Substitutions in a nanobody modelled against a DUF995 domain-containing protein

Target, a DUF995 domain-containing protein from Alphaproteobacteria: MRKTLLTAIAAMAIATTFALADADVMASRYGNTTVSTDAKGAQTKVYYNADHTFTWKSGDTGGKGTWKVENGKICLTYEGTLPAGFTNPFCAPVVERKVGDNWSVGEGDNKRTVTVVKGIQ

Starting nanobody (residues numbered sequentially, without an antibody scheme): QVQLQESGGGLVQAGGSLRLSCAASGTGLSINLAGWYRQAPGKERELVAGISDVGRTNYADSVKGRFTISRDNAKNTVYLQMNSLKPEDTAVYYCAVKEWDPDVPPEFIEYWGQGTQVTVSS

A model of the two together, with the target as the first chain:
């Protein structure tokens, strides 16, 4: 049985500034590895690419798909067969991260710790 | 800590109706997917109905047209309206909610209720 995680966030602010550097919220992930670690120490690695593809690995399994960001949410479309009851796309709020950031998703036995590490790992 | 409490089960005659509720509580809870599952004695647990955070629904073929899943995000509650009940609908009904995070694909964080008995007499 698979278990994973959550975190809540506070959202905000309306800005009408002239932002020539509209940051790509995903940019720190390109060429790097997002690593999540569950309570038993098992790791899942996700690789987000600037061409809006992604791949992931967990142990001997893995997969891929495409992603897009709209209105503060990232949406993933997985390739391949999905478990019964689940349909693409899968969307959630997305948070800008930096290499070396650490955060948690979920609580208790479902908690995952997540970081972005430099390079493809 | 996330907790799910199912209610609304019971004994009902064939042709009757029941409405199940699943109230989810927990700090920072963000429910992406929710579903109702059932398990009859001697059988495997099966998905009955699912609903996404944007309201997309899906149903097992055996319940289409009779059951309706809905959710009230303000109350963090998921409902299953069960109409035209049949003896073969007799089972323990479980609520499950799933959280999805883009940095932890493909896994979902699953939370399960304790179950509520539905018994449909002929």
């Amino acid at each position: 049985m698979r278990k994973t995680l959550l975190t809540a966030i506070a959202a905000m602010a309306i800005a009408t500034t002239f932002a020539l550097a509209d940051a790509d919220v995903m940019a720190s992930r390109y060429g790097n590895t997002t690593v999540s670690t569950d309570a038993k120490g098992a790791q899942t690695k996700v690789y987000y690419n600037a061409d809006h593809t992604f791949t992931w690995k967990s142990g001997d399994t893995g997969g891929k798909g495409t992603w897009k960001v709209e209105n503060g949410k990232i949406c993933l479309t997985y390739e391949g067969t999905l478990p019964a009851g689940f349909t693409n796309p899968f969307c959630a709020p997305v948070v800008e991260r930096k290499v070396g950031d650490n955060w948690s998703v979920g609580e208790g036995d479902n908690k995952r710790t997540v970081t972005v590490v430099k390079g493809i790992q | 800590q996330v907790q799910l409490q199912e209610s609304g089960g019971g004994l009902v005659q064939a042709g009757g109706s029941l409405r199940l509720s699943c109230a989810a509580s927990g700090t920072g809870l963000s429910i992406n997917l929710a579903g109702w599952y059932r398990q009859a004695p001697g059988k495997e647990r099966e998905l009955v109905a699912g609903i996404s955070d944007v309201g997309r629904t899906n149903y097992a073929d055996s319940v289409k047209g009779r059951f309706t899943i809905s959710r009230d995000n303000a109350k963090n509650t998921v409902y299953l309206q069960m109409n035209s009940l049949k003896p073969e609908d007799t089972a323990v009904y479980y609520c499950a909610v799933k959280e999805w995070d883009p940095d932890v694909p493909p896994e979902f964080i699953e939370y399960w209720g304790q179950g509520t008995q539905v018994t449909v007499s002929s």

All structures were computed, and every verdict on binding came from a prediction of the interface rather than a measurement.

The first mutant was Thr27Pro in the binder's CDR1, where the threonine grazed target Glu107. The prediction suggested unchanged binding, and the starting sequence remained the working design. Proline made the same faint contact, so this position probably contributed little with either side chain.

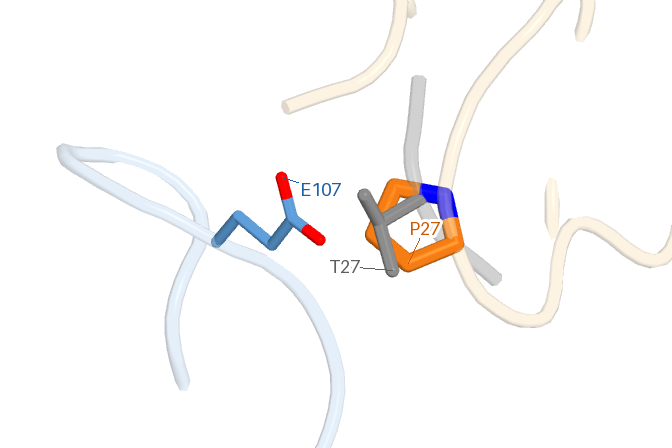
Thr27Pro beside target Glu107, with the old side chain gray, the new one orange and target residues blue. The close-ups each come from a single predicted structure, whose polar contacts are dashed; the discussion ignores those that don't recur across predictions.

Arg56Ile in CDR2 was combined with Glu110Gly in CDR3. The arginine had brushed target Thr87 and Asn88, and the glutamate target Asn110. With both substitutions in place, binding was expected to stay level, and neither was kept. Isoleucine packed against Thr87, while glycine remained marginally in contact with Asn110. Both charges appeared dispensable, although opposing effects could have cancelled.

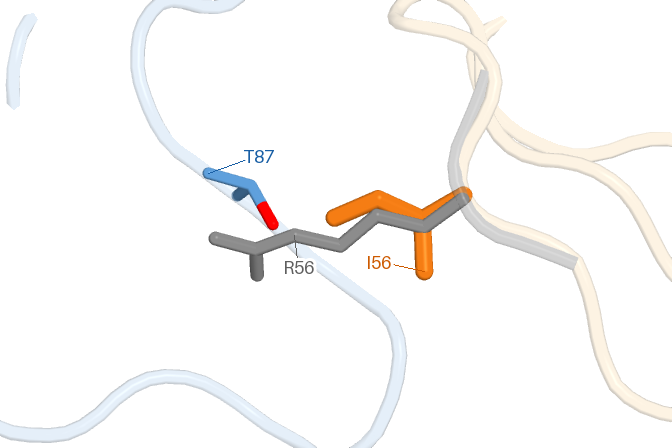
Arg56Ile near target Thr87, with the old binder laid onto the new pose.

Asp101Asn and Pro102Asn altered adjacent CDR3 residues. Asp101 had rested against target Val105, while Pro102 lay against target Ile74 and hydrogen-bonded through its backbone to target Tyr48. The pair was expected to weaken the complex and was dropped. No reliable pose emerged. Losing the proline's rigidity or the aspartate's charge might have unsettled the loop, but the two effects could not be separated.

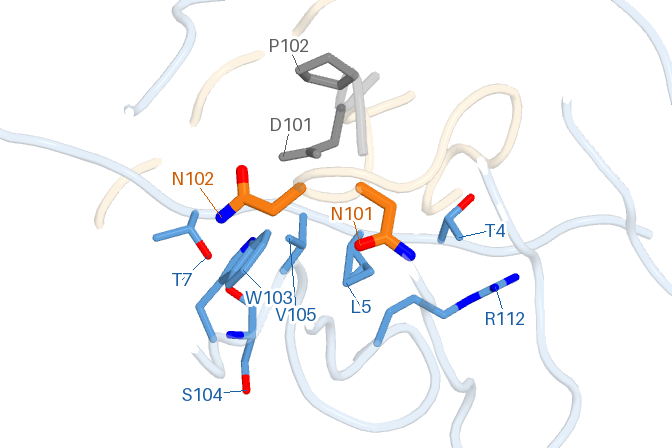
Asp101Asn and Pro102Asn laid onto the earlier design's pose, with target residues including Trp103, Ser104, Val105 and Arg112.

Arg56Lys replaced the CDR2 arginine that skimmed target Thr87 and Asn88. In prediction it amounted to a neutral change and was not adopted. Lysine retained the positive charge and only a slight contact with Thr87, consistent with a position on the rim of the interface.

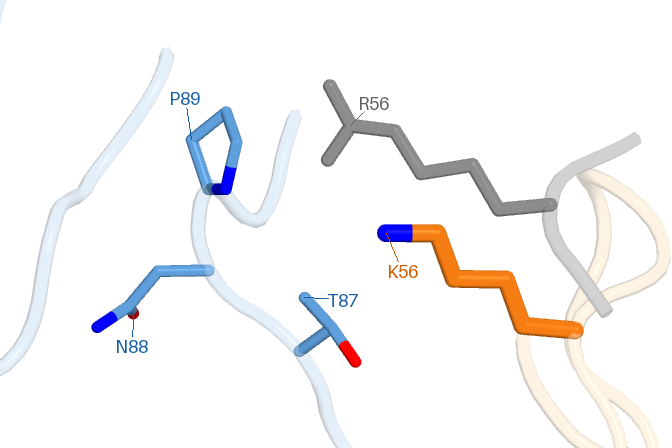
Arg56Lys with target Thr87, Asn88 and Pro89.

Leu29Ile was paired with Arg56Tyr. Leu29, in CDR1, had no consistent contact with the target, and Arg56 lay at the edge of target Thr87 and Asn88. Predicted affinity stayed about level, so the working design stood. Isoleucine also found no stable partner, while tyrosine packed against target Pro89. Aromatic rings often sit well on proline, but this contact brought no evident benefit.

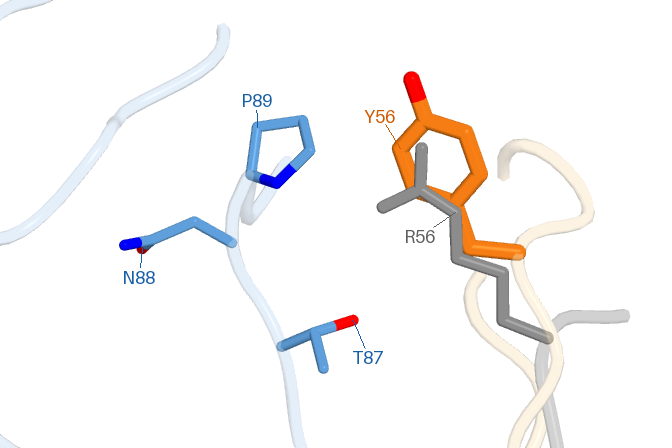
Arg56Tyr with target Thr87, Asn88 and Pro89.

Asp103Ser changed a CDR3 residue that formed a salt bridge with target Arg29 and lay against target Thr34 and Trp103. Introducing it was predicted to weaken binding, and the aspartate was retained. The mutant could not be placed on the target with confidence. Serine is short and uncharged, so the likely cost was the loss of a negative partner for Arg29.

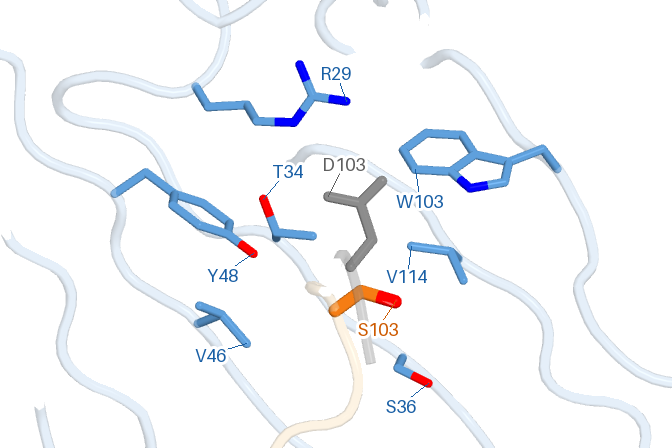
Asp103Ser among target residues including Arg29, Thr34, Tyr48 and Trp103.

Trp100Phe exchanged one aromatic side chain for another in CDR3. The tryptophan had packed against target Leu76, Phe90, Cys91 and Ala92 and hydrogen-bonded to target Tyr78. The calculation suggested better binding, and this mutant became the working design. Phenylalanine kept the same packing partners without the hydrogen bond, and binder Pro106 lost its contact with Tyr78. This largely hydrophobic patch apparently suited a smaller, wholly nonpolar ring, with no need for the polar link.

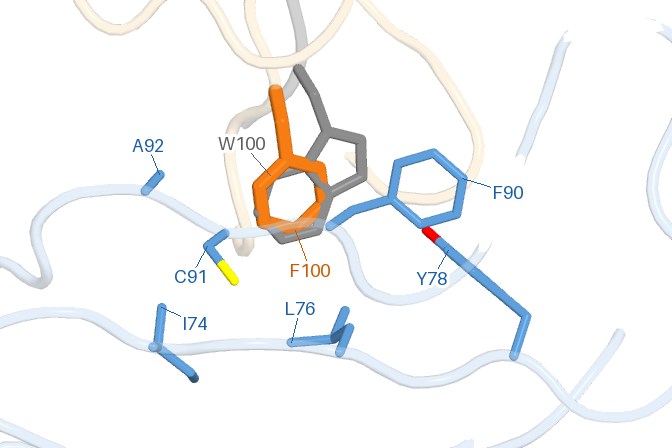
Trp100Phe with target Ile74, Leu76, Tyr78, Phe90, Cys91 and Ala92.

Asn32Asp put a charge into CDR1, where the asparagine lay against target Phe90 and hydrogen-bonded to the backbone of target Cys91. Binding was expected to remain level with the working design, which was left as it was. Aspartate lost the hydrogen bond and only grazed Phe90. Elsewhere, binder Tyr111 settled against target Gly106 and Glu107, and binder Lys98 left target Phe86. The bond to Cys91 seemed inessential.

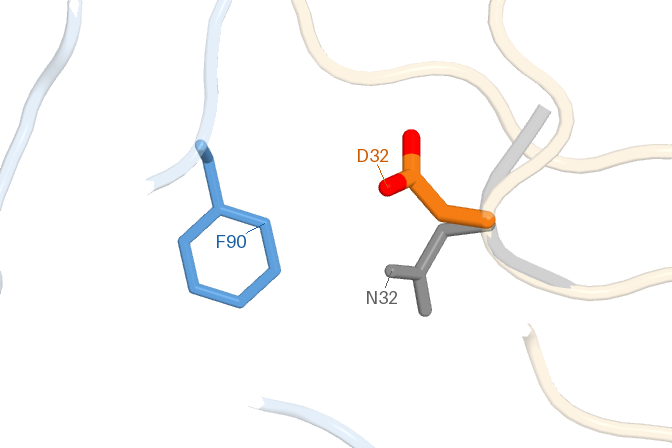
Asn32Asp near target Phe90, with the old binder laid onto the new pose.

Asp53Met in CDR2 came together with Phe108Tyr in CDR3. Asp53 had just reached target Cys91, and Phe108 packed against target Phe86 and Phe90. The pair was expected to leave the complex about as stable as before and was not carried forward. Methionine stayed peripheral, and tyrosine kept both aromatic partners, suggesting room for its hydroxyl. Binder Tyr111 gained a hydrogen bond to the target Gly106 backbone and contact with target Glu107, while Lys98 again left Phe86.

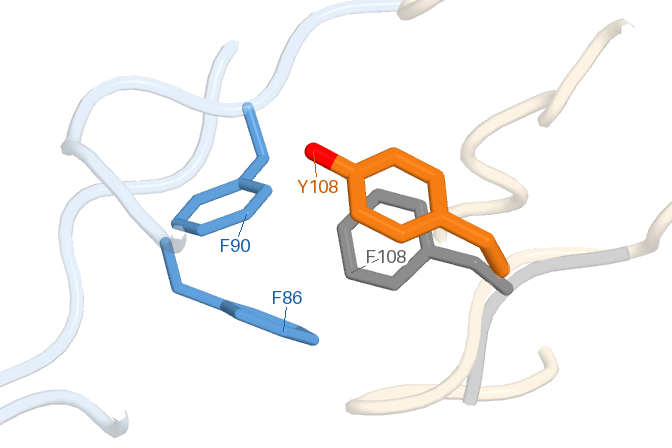
Phe108Tyr with target Phe86 and Phe90.

Arg56Ser shortened the CDR2 side chain that, in the current working design, rested on target Thr87. The computed result was neutral, and arginine stayed. Serine made only glancing contact with Thr87. Charged, aliphatic, aromatic and small polar residues had now all been tolerated here, some alongside other substitutions, which suggested that the target asked little of this position.

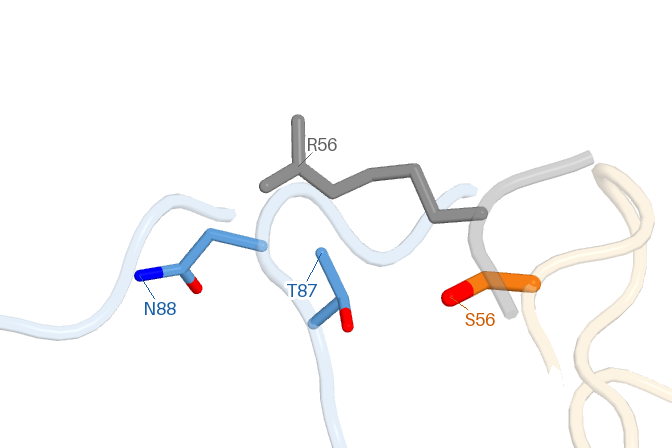
Arg56Ser with target Thr87 and Asn88.

Asn58Gly removed a CDR2 side chain at a position that packed against target Gly85. The mutant's predicted affinity was close to that of the working design, and it was set aside. Glycine made no lasting contact, so the packing on Gly85 was probably worth little. Binder Tyr111 again packed and hydrogen-bonded at target Gly106, and binder Lys98 lost target Phe86.

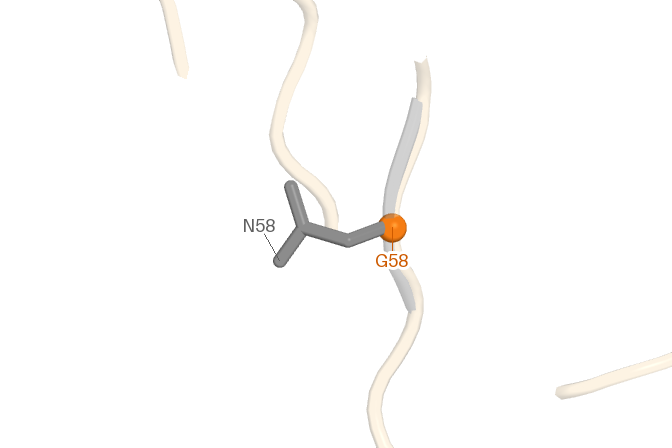
Asn58Gly with the old binder laid onto the new pose and no target residue near enough to be drawn.

Asn32Gln lengthened by one methylene the CDR1 residue that touched target Phe90 and hydrogen-bonded to the target Cys91 backbone. With it introduced, binding was predicted to improve, and it joined Phe100 in the working design. Glutamine kept the packing on Phe90 but gave up the hydrogen bond. Binder Tyr111 hydrogen-bonded to target Gly106 and packed on it and target Glu107, while Lys98 left Phe86. Similar shifts had occurred in neutral mutants, so the contacts did not clearly explain the gain. A longer, uncharged side chain may simply have fitted the aromatic surface better than asparagine or aspartate.

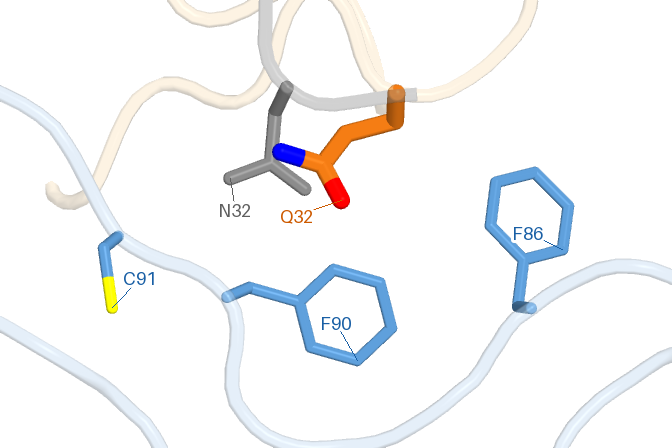
Asn32Gln with target Phe86, Phe90 and Cys91.

Phe100Tyr added a hydroxyl to the CDR3 ring that packed against target Leu76, Phe90, Cys91 and Ala92. Modelling suggested poorer binding, and phenylalanine was kept. Tyrosine hydrogen-bonded to target Tyr78 and held Phe90 and Cys91 but lost Leu76 and Ala92. New contacts from binder Gln1 to target Gly106 and from binder Pro105 to target Trp56 did not compensate. Both rings that bonded to Tyr78, tryptophan and tyrosine, had fared worse than phenylalanine, implying that nonpolar fit mattered more here.

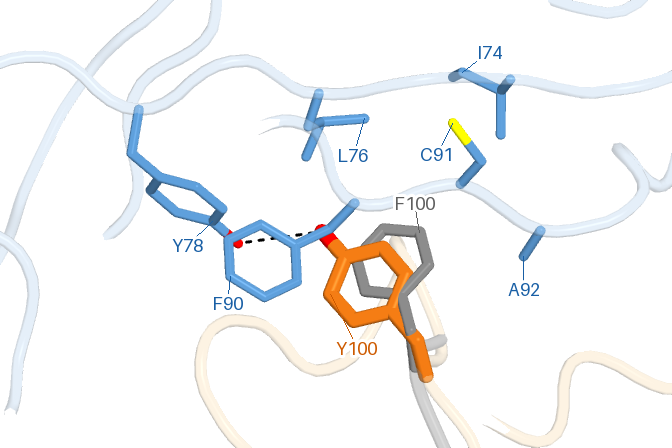
Phe100Tyr with target Ile74, Leu76, Tyr78, Phe90, Cys91 and Ala92.

Val104Gln replaced a CDR3 valine that sat against target Ser36 and Arg112. Binding was expected to fall far below that of the working design, and the substitution was discarded. Glutamine hydrogen-bonded to both residues and packed on Arg112 and target Thr44. Binder Gln1, Phe100 and Pro102 picked up contacts, whereas Tyr111 lost its hold on target Gly106. The added contacts did not account for so large a loss. Possibly the longer amide was costly to bury or displaced a loop that compact valine had held in place.

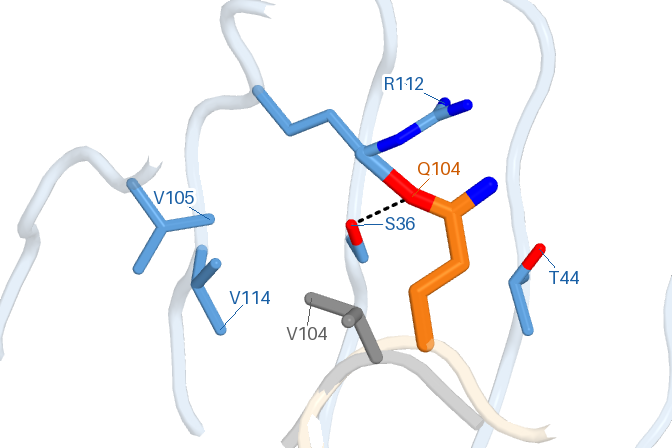
Val104Gln with target Ser36, Thr44, Val105, Arg112 and Val114.

Ser30Arg altered a CDR1 serine that hydrogen-bonded to the backbone of target Cys91 and lay against target Ala92. It was expected to weaken the complex and was not kept. Arginine reached instead to the backbone of target Thr87 and Pro89, abandoning both original contacts. A short hydroxyl side chain probably suited the close approach to this target strand better than a long, flexible, charged one.

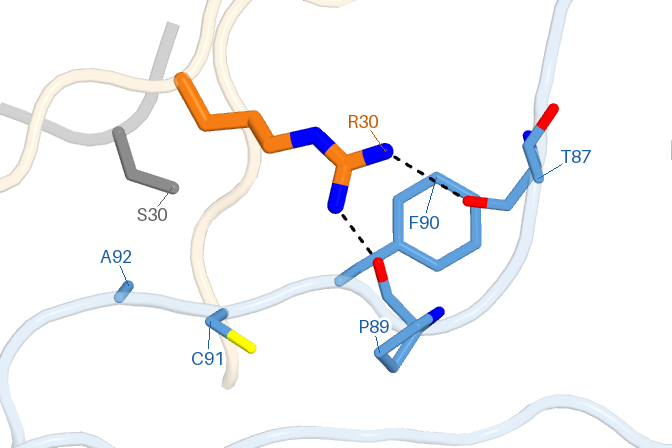
Ser30Arg with target Thr87, Pro89, Phe90, Cys91 and Ala92.

Asp103Trp placed an indole at the CDR3 position that paired with target Arg29 and touched target Thr34 and Trp103. The predicted result was a large setback, and aspartate stayed. No dependable pose was obtained. Like serine, tryptophan could not form the salt bridge, and its bulk may also have crowded the site, which would fit the greater loss.

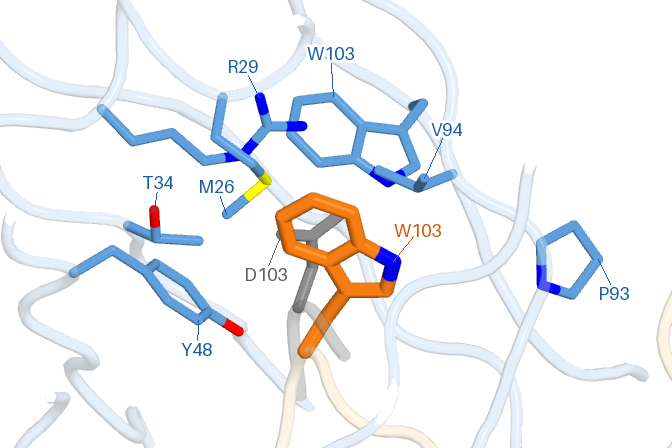
Asp103Trp among target residues including Arg29, Thr34, Tyr48 and Trp103.

Pro102Arg replaced the CDR3 proline that packed on target Ile74 and made a backbone hydrogen bond to target Tyr48. Predicted affinity sank far below that of the working design, so proline was retained. The model gave no trustworthy placement, as with the earlier pair containing Pro102Asn. Proline probably both shaped the loop and offered a compact nonpolar surface to Ile74. Arginine would also have brought a positive charge near target Arg97.

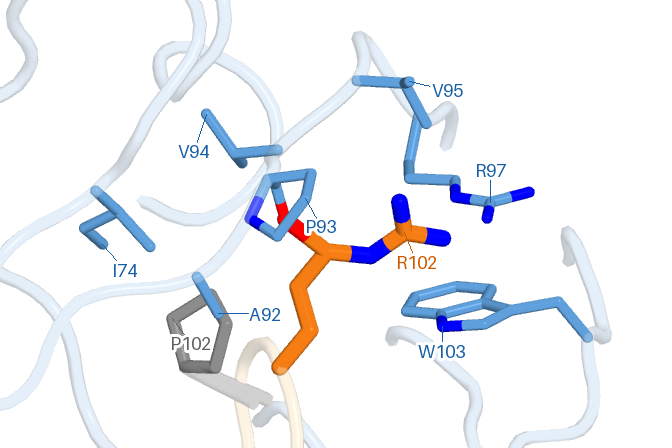
Pro102Arg among target residues including Ile74, Ala92, Pro93, Arg97 and Trp103.

Pro105Ala and Phe108Met were made together in CDR3. Pro105 had packed against target Val46 and Tyr78, and Phe108 against target Phe86 and Phe90. With both introduced, binding was predicted to improve, and the pair entered the working design. Alanine lightly touched target Thr44, Val46, Tyr48, Trp56, Leu76 and Tyr78, while methionine kept both phenylalanine partners. Binder Gln1 gained hydrogen bonds to the backbone of target Ser104 and Gly106 and packed on target Val105. A smaller residue and a more flexible one may have let the loop seat better, but neither was tested alone, so the gain could be assigned only to the pair.

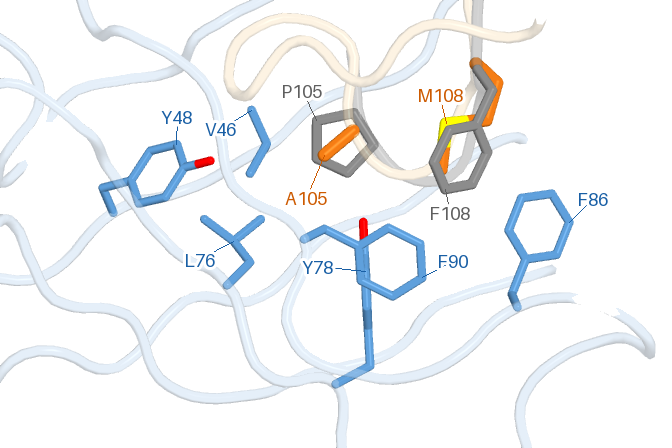
Pro105Ala and Phe108Met with target Val46, Tyr48, Leu76, Tyr78, Phe86 and Phe90.

That mutant was the best design overall, carrying Asn32Gln, Trp100Phe, Pro105Ala and Phe108Met. It was predicted to bind far better than the starting nanobody, although confidence in its modelled interface was only moderate.

Final sequence: QVQLQESGGGLVQAGGSLRLSCAASGTGLSIQLAGWYRQAPGKERELVAGISDVGRTNYADSVKGRFTISRDNAKNTVYLQMNSLKPEDTAVYYCAVKEFDPDVAPEMIEYWGQGTQVTVSS

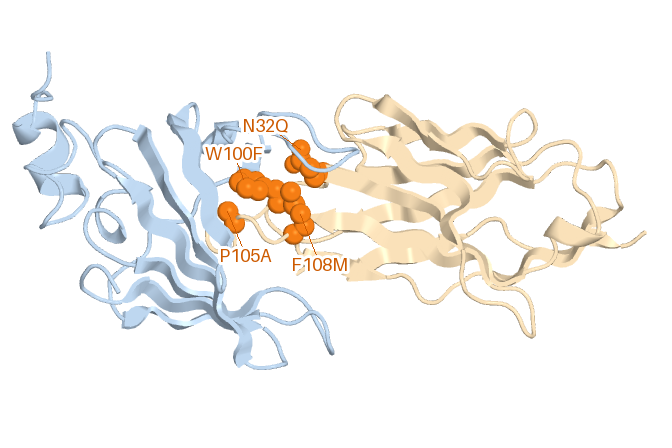
The whole final complex, with the target pale blue, the binder pale orange and the side chains that differ from the start shown as orange spheres.

Taken together, the predictions favored an interface carried mainly by the binder's CDR3. They favored a nonpolar phenyl ring at position 100 against target Leu76, Phe90, Cys91 and Ala92, proline at 102 beside target Ile74 and Tyr48, a negatively charged aspartate at 103 facing target Arg29, and a compact valine at 104 against target Ser36 and Arg112. Alanine at 105 and methionine at 108 were favored as a pair, and every residue tried at 108 presented a hydrophobic surface to target Phe86 and Phe90. In CDR1, they favored a small serine at 30, bonded to the target Cys91 backbone, and an uncharged glutamine at 32, lying on Phe86 and Phe90. Binder positions 27, 29, 53, 56, 58 and 110 appeared tolerant of the substitutions tried.

The predictions argued against removing the charge at binder position 103, replacing the proline at 102, putting long polar side chains at 30 or 104, and adding polar groups to the ring at 100. Extra hydrogen bonds at 100 and 104 came with poorer predicted binding, so the modelled target appeared to favor close-fitting nonpolar side chains arranged around the salt bridge to its Arg29.